# Side-chain replacements in a nanobody against a Dulem virus 197 protein

The target was the nonstructural protein of Dulem virus 197: MTIFAIYDLKAKKFVSYYVVDNTADFIRSIVSLVNSGKEENNLVKYSDEFELYKIGVIDSIDGSISALHELVGLLSDFRGAVAHV

The starting nanobody, numbered sequentially along its chain: QVQLQESGGGLVQAGGSLRLSCAASGRSISLYSAGWFRQAPGKEREFVATVAKDSNNPVYADFVKGRFTLSRDNAKNMVYLQMNSLKPEDTAVYYCGATLFRGAVRNPEDILYWGQGTQVTVSS

Computed backbone of the complex, before any changes:
Amino acid sequence: MTIFAIYDLKAKKFVSYYVVDNTADFIRSIVSLVNSGKEENNLVKYSDEFELYKIGVIDSIDGSISALHELVGLLSDFRGAVAHV
Amino acid sequence: QVQLQESGGGLVQAGGSLRLSCAASGRSISLYSAGWFRQAPGKEREFVATVAKDSNNPVYADFVKGRFTLSRDNAKNMVYLQMNSLKPEDTAVYYCGATLFRGAVRNPEDILYWGQGTQVTVSS
Repeated sequence: MTIFAIYDLKAKKFVSYYVVDNTADFIRSIVSLVNSGKEENNLVKYSDEFELYKIGVIDSIDGSISALHELVGLLSDFRGAVAHV
Repeated sequence: QVQLQESGGGLVQAGGSLRLSCAASGRSISLYSAGWFRQAPGKEREFVATVAKDSNNPVYADFVKGRFTLSRDNAKNMVYLQMNSLKPEDTAVYYCGATLFRGAVRNPEDILYWGQGTQVTVSS
């Protein structure tokens, strides 16, 4: 399992955490959110102020957690991308 | 959505060369980090070469450095793999992959879009 987190560039802290089984499905959900037009959501309205990181991996057998600090990109990097139907 | 189609695979003798092509459609390849992975029968798909969307400096797996060269032509919406000094252990299906990750990815799990693959067979 992979741990993702959203970093708020203005607040200078991580603000949301996600533990996921499938990276591609998770990224497709973020693409869908960013392109949803739902401007009441700050992640959509201010998508250029948030970064997505891969911050860890969880071993599904022994529960151990390995830390990572890998920038995926700005949420605004996903604008105009279309998830495969 | 981006669609990827590989071509240029085939049979070649050891020491020979091939150039693989990956045609992108539906979206500009410049929006993606992209590159090449390969899979031999009974093995997991493995990293060969990728380049970040904002970079002209590809990264290569240790086993292919110096022999293979990844290039991208955004105007033609193409990604290429020039393979020189081919060895029988290079025999595999070669896949073009693309992702929205900003960096050059090495893990196949981080690839969002795959081509159908092209067979490369290197005879001894």

All structures, and all judgments that binding rose, fell or held steady, were computed rather than measured.

Mutant 1. Gly26Asp added a negative charge to the binder's CDR1. The starting design had no reliable placement on the target, so Gly26 had no known partners. The predicted result was essentially no change in affinity. Placement remained uncertain, and the starting sequence stayed as the working design.

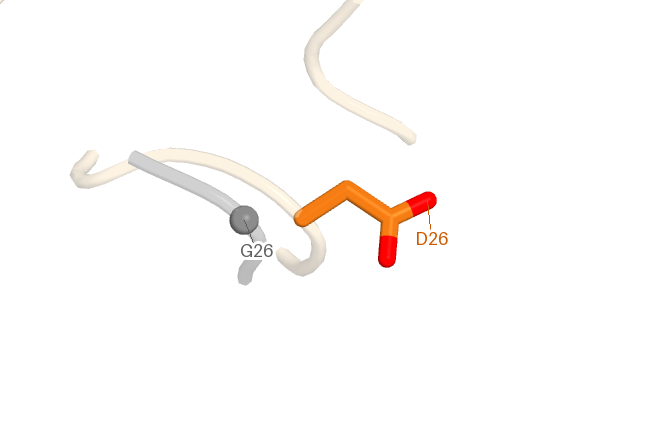
Gly26Asp, with no target residue near enough to draw; close-ups show old side chains in gray, new ones in orange and target residues in blue. In every panel, a dashed line is a polar contact in that particular model; the description keeps to bonds found in a majority of the models.

Mutant 2. Leu31Phe in CDR1 and Asn107Phe in CDR3 introduced aromatic rings at two positions without established contacts. In the model, the pair made the binder about as sticky as before. The added hydrophobic surface did not settle it onto the target, and neither replacement was kept.

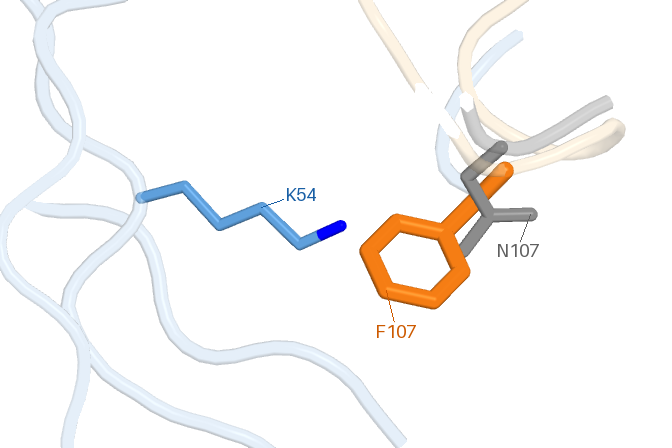
Asn107Phe, shown with the target's Lys54.

Mutant 3. Tyr113Pro replaced a CDR3 tyrosine whose partners were unknown. The replacement reduced predicted affinity and was dropped. No trustworthy contacts were available to explain this, although proline both removes the aromatic side chain and restricts the backbone.

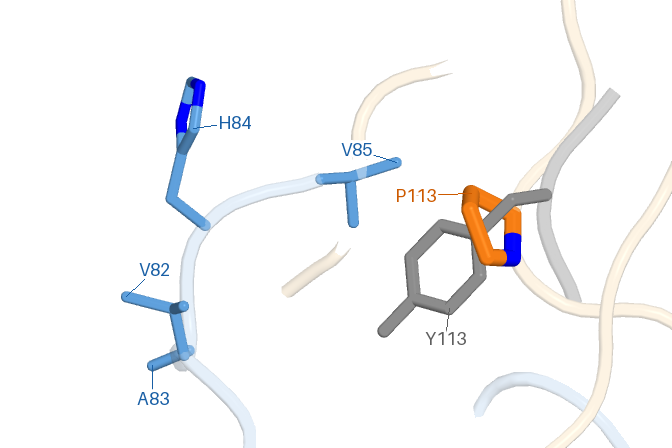
Tyr113Pro, shown with the target's Val82, Ala83, His84 and Val85.

Mutant 4. Phe101Arg exchanged a CDR3 ring, also without assigned contacts, for a flexible, charged side chain. The outcome was a computed loss in affinity, so Phe101 stayed. The mutant's position on the target was uncertain, and a need for hydrophobic bulk here could only be suspected.

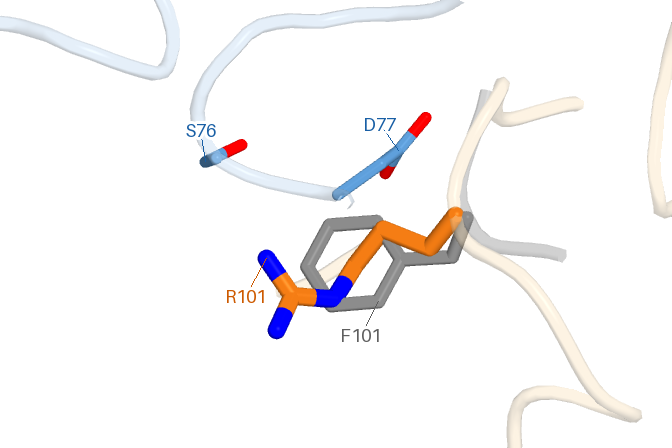
Phe101Arg, with the old binder laid onto the new pose and the target's Ser76 and Asp77 drawn.

Mutant 5. Arg102Leu removed the positive charge from the next CDR3 position, whose partners were likewise unknown. This left the modelled binder less sticky, and it was rejected. Leucine cannot form arginine's salt bridges, but no reliable complex showed whether that was the cause.

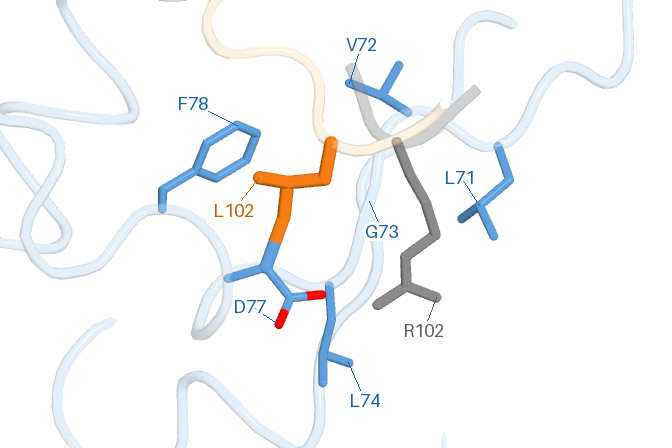
Arg102Leu, shown with the target's Leu71 to Leu74, Asp77 and Phe78.

Mutant 6. Leu100Ile and Tyr113Ile put beta-branched side chains at two CDR3 positions with no established contacts. Together they lowered predicted affinity and were discarded. The binding arrangement remained unresolved, and the loss could not be divided between them.

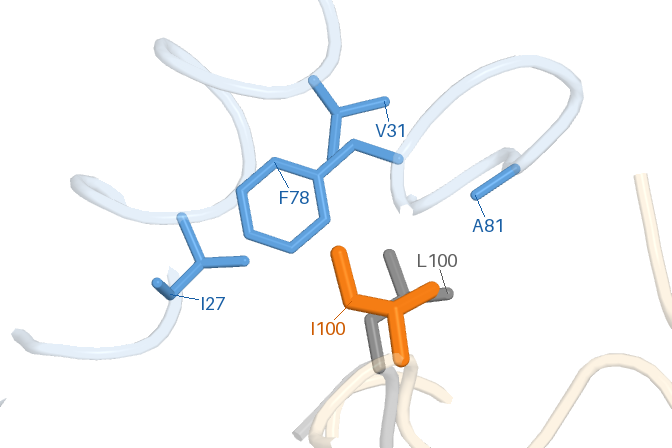
Leu100Ile, shown with the target's Ile27, Val31, Phe78 and Ala81.

Mutant 7. Arg27Gln in CDR1 and Leu112Gln in CDR3 replaced a charged and a hydrophobic residue, neither with known partners, with neutral amides. The prediction was a loss in affinity. Again no dependable structure explained it, and the working design was unchanged.

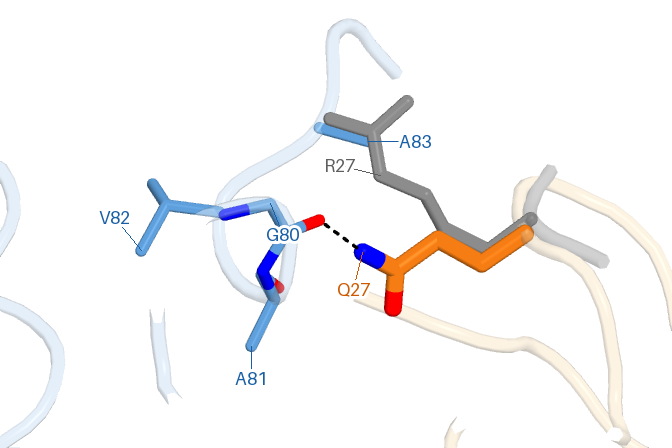
Arg27Gln, shown with the target's Gly80, Ala81, Val82 and Ala83.

Mutant 8. Leu31Phe returned, this time with Glu109Asp, which shortened an acidic CDR3 side chain. Neither old residue had assigned contacts. The pair made the modelled binder stickier and entered the working design. The nanobody now had a credible placement, yet Phe31 made no persistent contact and Asp109 only grazed the target's helical Thr23 and Ala24. These contacts did not explain the gain, which may have come through loop shape.

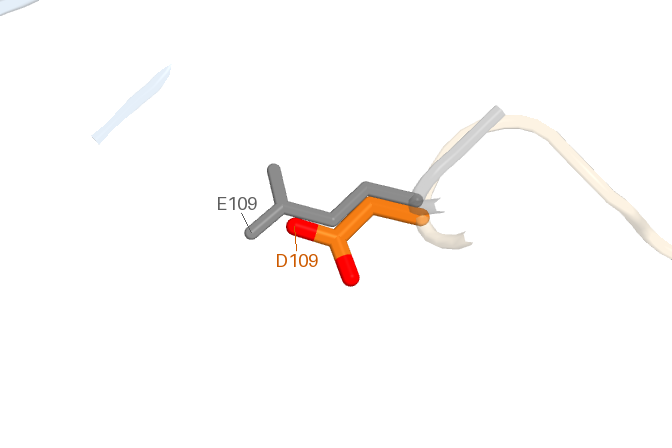
Glu109Asp, with no target residue near enough to draw.

Mutant 9. Lys53Tyr in CDR2 was combined with Tyr113Val. The binder's Lys53 had brushed the target's Asp77, while Tyr113 had no lasting contact. The replacements sharply reduced predicted affinity and were rejected. The complex became uncertain again, a larger effect than those sparse contacts could account for.

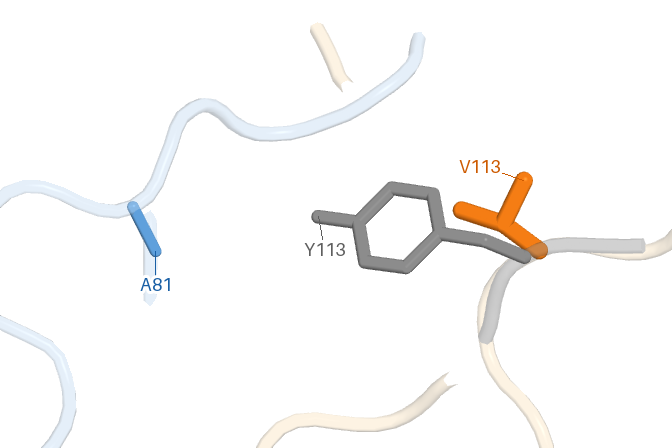
Tyr113Val, shown with the target's Ala81.

Mutant 10. Arg27Glu reversed a charge and Leu112Trp added bulk. The binder's Arg27 had lightly touched the target's Arg79, Gly80 and Ala81. Leu112 had rested on the target's helical Ala24 and Ile27, with a backbone hydrogen bond to Arg28. The computed loss in affinity was large, and both were dropped. No reliable placement survived. Tryptophan may have crowded the helix, or the reversed charge may have been unsuitable.

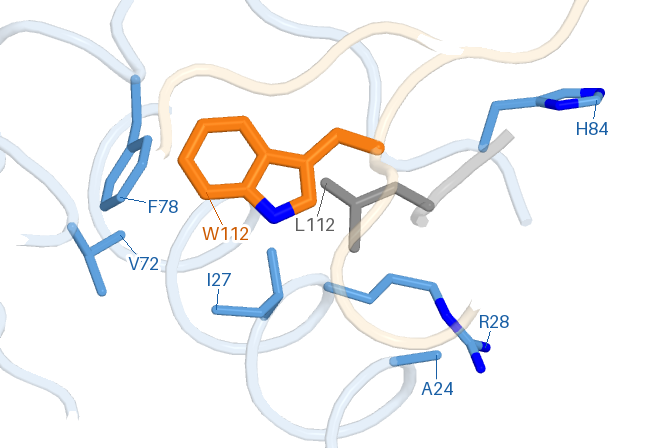
Leu112Trp, shown with the target's Ala24, Ile27, Arg28, Val72, Phe78 and His84.

Mutant 11. Asp54Ser changed a CDR2 residue with no steady contact, and Leu112Met changed the leucine lying against the target's Ala24 and Ile27. The binder came out stickier in the prediction, and both joined the working design. Ser54 stayed clear of the target, while Met112 kept leucine's packing and backbone bond to Arg28. The binder's Gln1 and Arg102 stopped packing against the target's Ala81 and Leu74, respectively. Flexible methionine may have fitted the helix better, but the contacts did not show why the pair helped.

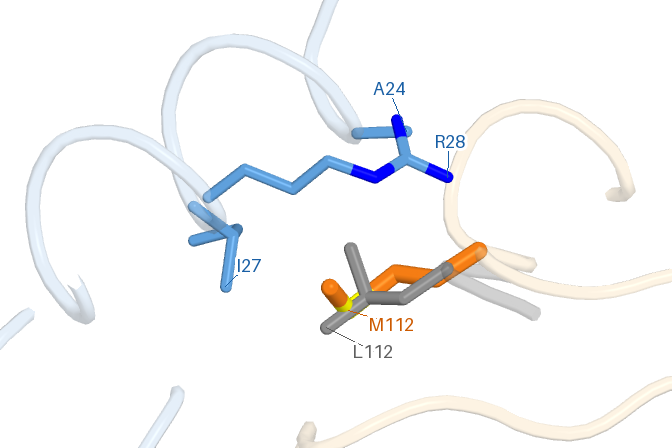
Leu112Met, shown with the target's Ala24, Ile27 and Arg28.

Mutant 12. Ala52Gly removed a methyl group from a CDR2 residue that had no regular contact with the target. The replacement enhanced predicted affinity and was carried forward. Gly52 made no steady contact either, so the effect was presumably indirect, perhaps through extra room or backbone freedom within the binder.

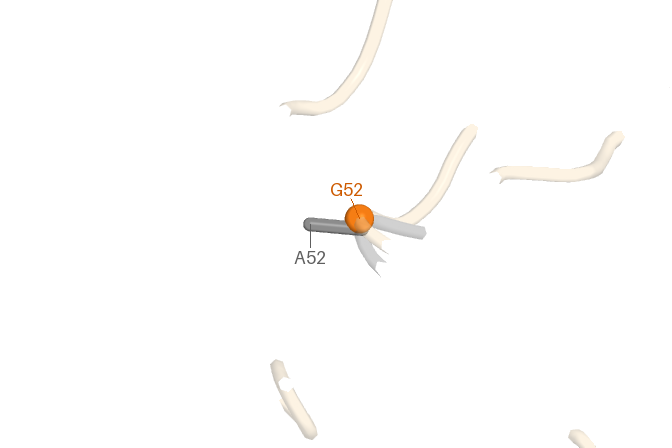
Ala52Gly, with no target residue near enough to draw.

Mutant 13. Arg106Ser and Asn107Phe changed neighbors in CDR3. Arg106 had no persistent partner, and Asn107 had only skimmed the target's Lys54. The result was a large predicted gain in affinity, and the mutant became the working design. Ser106 made no steady contact, but Phe107 lay against the target's Leu68 and Glu70, and the binder shifted.

Its Arg27 now packed against the target's Ala83 and hydrogen-bonded to that residue's backbone, while Phe31 reached His84. In exchange, Leu100 left the target's Phe78 and Ala81, and Met112 lost its bond to Arg28. The new ring plausibly anchored this arrangement, although Ser106 may have contributed. Phe31 and Phe107 had been neutral together in mutant 2, so their value apparently depended on the surrounding sequence.

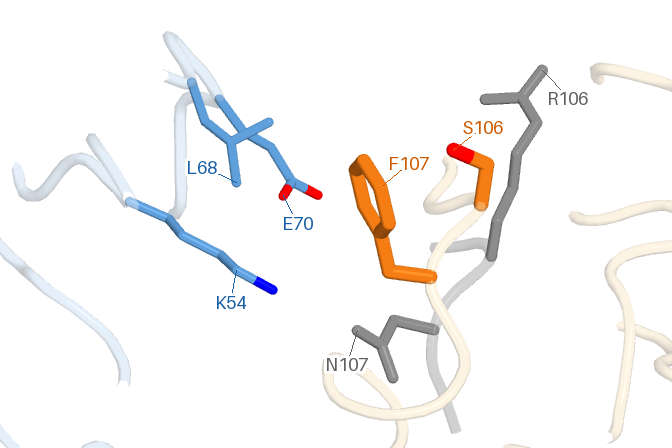
Asn107Phe and Arg106Ser, shown with the target's Lys54, Leu68 and Glu70.

Mutant 14. Arg27Gln and Phe31Leu altered two CDR1 residues that had packed against the target's His84, with Arg27 also holding Ala83. The modelled binder became far less sticky, and neither was kept. Gln27 bonded to the backbone of Ala81 instead, and Leu31 had no stable contact. The binder's Tyr32 lost His84 and Tyr113 lost its packing on Val85, suggesting that the contacts at this end of the target supported one another.

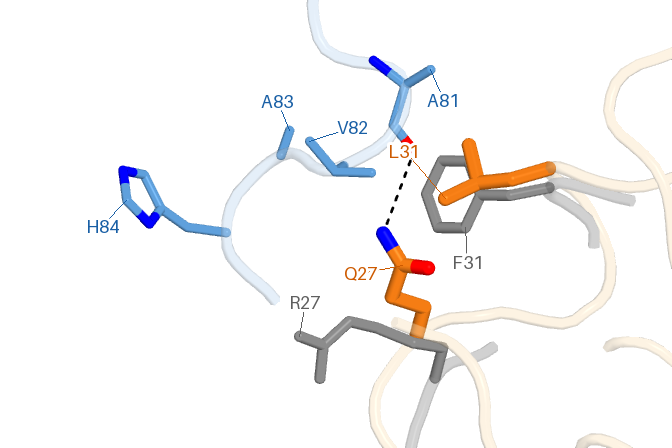
Arg27Gln and Phe31Leu, shown with the target's Ala81, Val82, Ala83 and His84.

Mutant 15. Met112Leu restored the original residue where methionine had packed against the target's Ala24 and Ile27. This single replacement greatly reduced predicted affinity, so Met112 stayed. Leucine kept that packing and regained the backbone bond to Arg28, but the binder moved. Leu100 returned to the target's Phe78 and Ala81, while Arg27 lost Ala83 and Phe31 lost His84. Branched leucine seemed to favor the earlier arrangement, whose recovered contacts did not make up for those lost by CDR1.

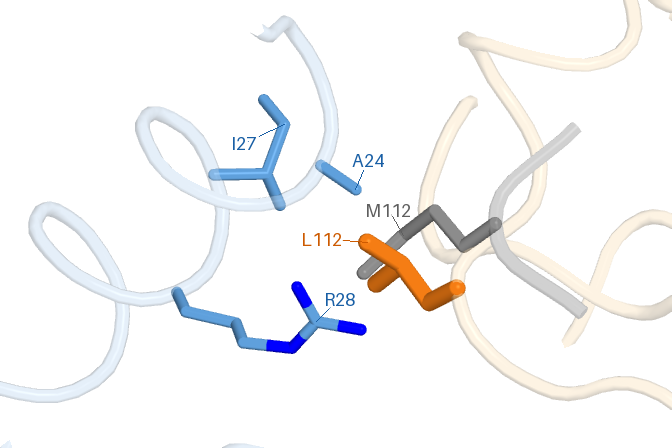
Met112Leu, shown with the target's Ala24, Ile27 and Arg28.

Mutant 16. Tyr32Val shrank a CDR1 residue that had both packed against the target's His84 and hydrogen-bonded to its backbone. The prediction was a large loss in affinity, and Tyr32 was retained. Val32 made no lasting contact, Phe31 also lost His84, and Arg27 slipped from Ala83 to Ala81, although Met112 regained its bond to Arg28. Valine lacks tyrosine's reach, ring and hydroxyl, which probably helped hold the whole loop in place.

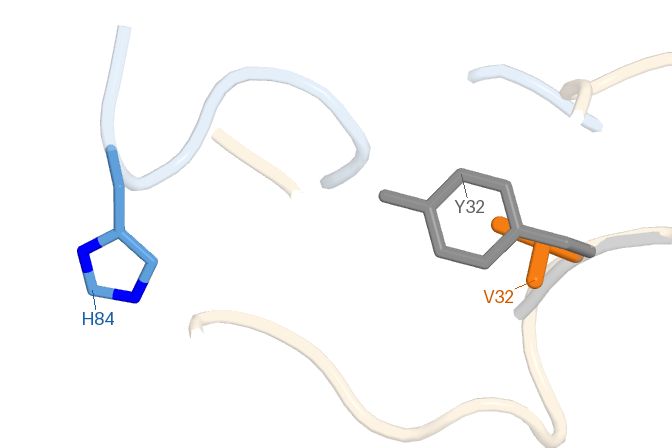
Tyr32Val, shown with the target's His84.

Mutant 17. Leu100Phe and Tyr113Phe both changed CDR3. Leu100 had packed against the target's Ile27 and His84, while Tyr113 had packed against Val85 and hydrogen-bonded to its backbone. The modelled binder was much less sticky, and the pair was discarded. Its placement was no longer dependable. Crowding at position 100, loss of the tyrosine hydroxyl, or both could have been responsible.

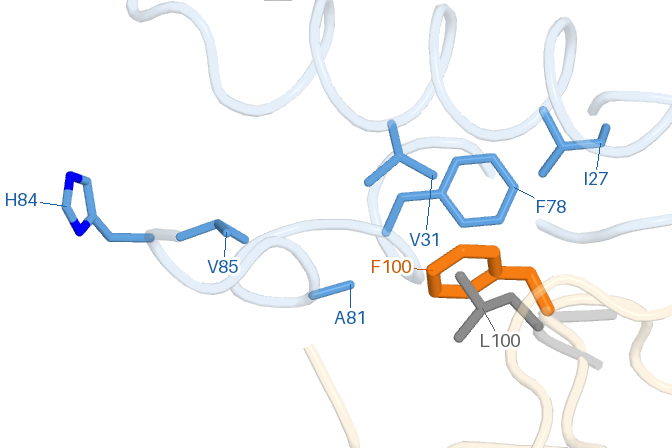
Leu100Phe, shown with the target's Ile27, Val31, Phe78, Ala81, His84 and Val85.

Mutant 18. Arg27Asn shortened the residue holding the target's Ala83 and His84, and Phe107Glu put an acid in place of the ring on Leu68 and Glu70. The replacements cut predicted affinity steeply and were rejected. Asn27 merely grazed the target's Val82, and Glu107 its Lys54. The binder's Tyr32 lost His84 and Phe101 lost Glu70, while Leu100 and Met112 resumed their earlier contacts. Asparagine was probably too short, and glutamate may have been repelled by Glu70, but the effects were not separated.

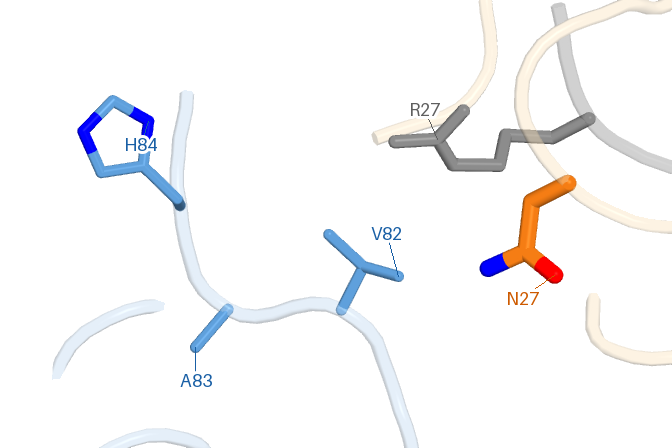
Arg27Asn, shown with the target's Val82, Ala83 and His84.

Mutant 19. Phe31Trp enlarged the ring on the target's His84. Arg102Ser removed an arginine that had formed a salt bridge with the target's Asp77 and a backbone-to-backbone hydrogen bond with Val72. The computed loss in affinity was large, and the working design stood. The mutant could not be placed reliably. Losing the salt bridge was a plausible cause, consistent with Arg102Leu, though tryptophan's bulk may also have mattered.

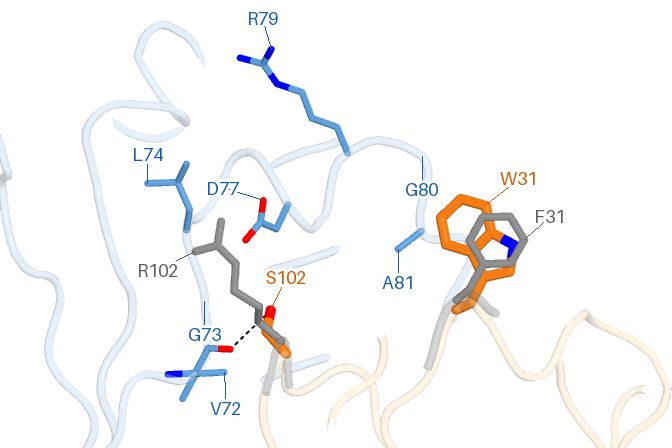
Arg102Ser and Phe31Trp, shown with the target's Val72, Gly73, Leu74, Asp77, Arg79, Gly80 and Ala81.

The best design overall was mutant 13, carrying Leu31Phe, Ala52Gly, Asp54Ser, Arg106Ser, Asn107Phe, Glu109Asp and Leu112Met. It had a confidently modelled interface and was predicted to bind far better than the start.

Its sequence was: QVQLQESGGGLVQAGGSLRLSCAASGRSISFYSAGWFRQAPGKEREFVATVGKSSNNPVYADFVKGRFTLSRDNAKNMVYLQMNSLKPEDTAVYYCGATLFRGAVSFPDDIMYWGQGTQVTVSS

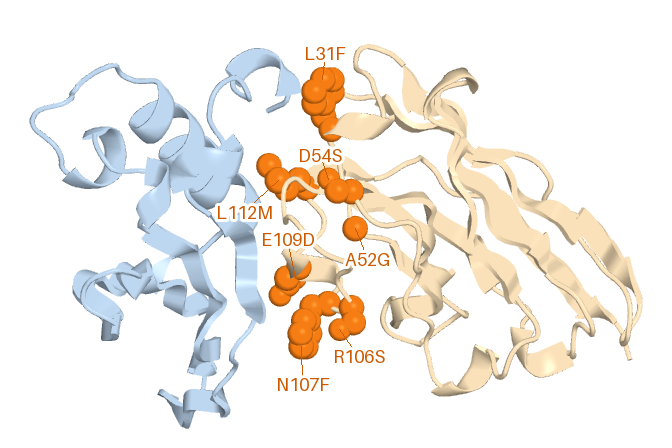
The final complex, with the target in pale blue, the binder in pale orange and side chains that differ from the start as orange spheres.

The predictions favored a binder that held three parts of this target together. At the target's C-terminal Ala83, His84 and Val85, they favored long or aromatic side chains that combined packing with hydrogen bonds to the backbone. The binder's Arg27, Tyr32 and Tyr113 did both, and Phe31 added a ring against His84.

On the helix bearing the target's Thr23, Ala24 and Ile27, the favored side chains were hydrophobic: Leu100, Phe101 and Met112, with methionine clearly preferred to leucine in the final arrangement. Along the target's Leu68 to Asp77, Phe107 and Phe101 supplied aromatic packing, while Arg102 paired with the backbone of Val72 and the charge of Asp77. The binder's Asp110 formed a salt bridge with the target's Lys54 but also lay near the like charge of Glu70, and it was never varied. Away from the contacts, glycine was preferred to alanine at binder position 52.

Single replacements argued against valine at binder position 32, arginine at 101, leucine at 102 or 112, and proline at 113. Paired replacements also counted, less conclusively, against shortening Arg27, changing Leu100, or putting tryptophan at 31 or 112 or an acid at 107. In the models, recovering the bond to the target's Arg28 never compensated for loosening the hold on Ala83 and His84.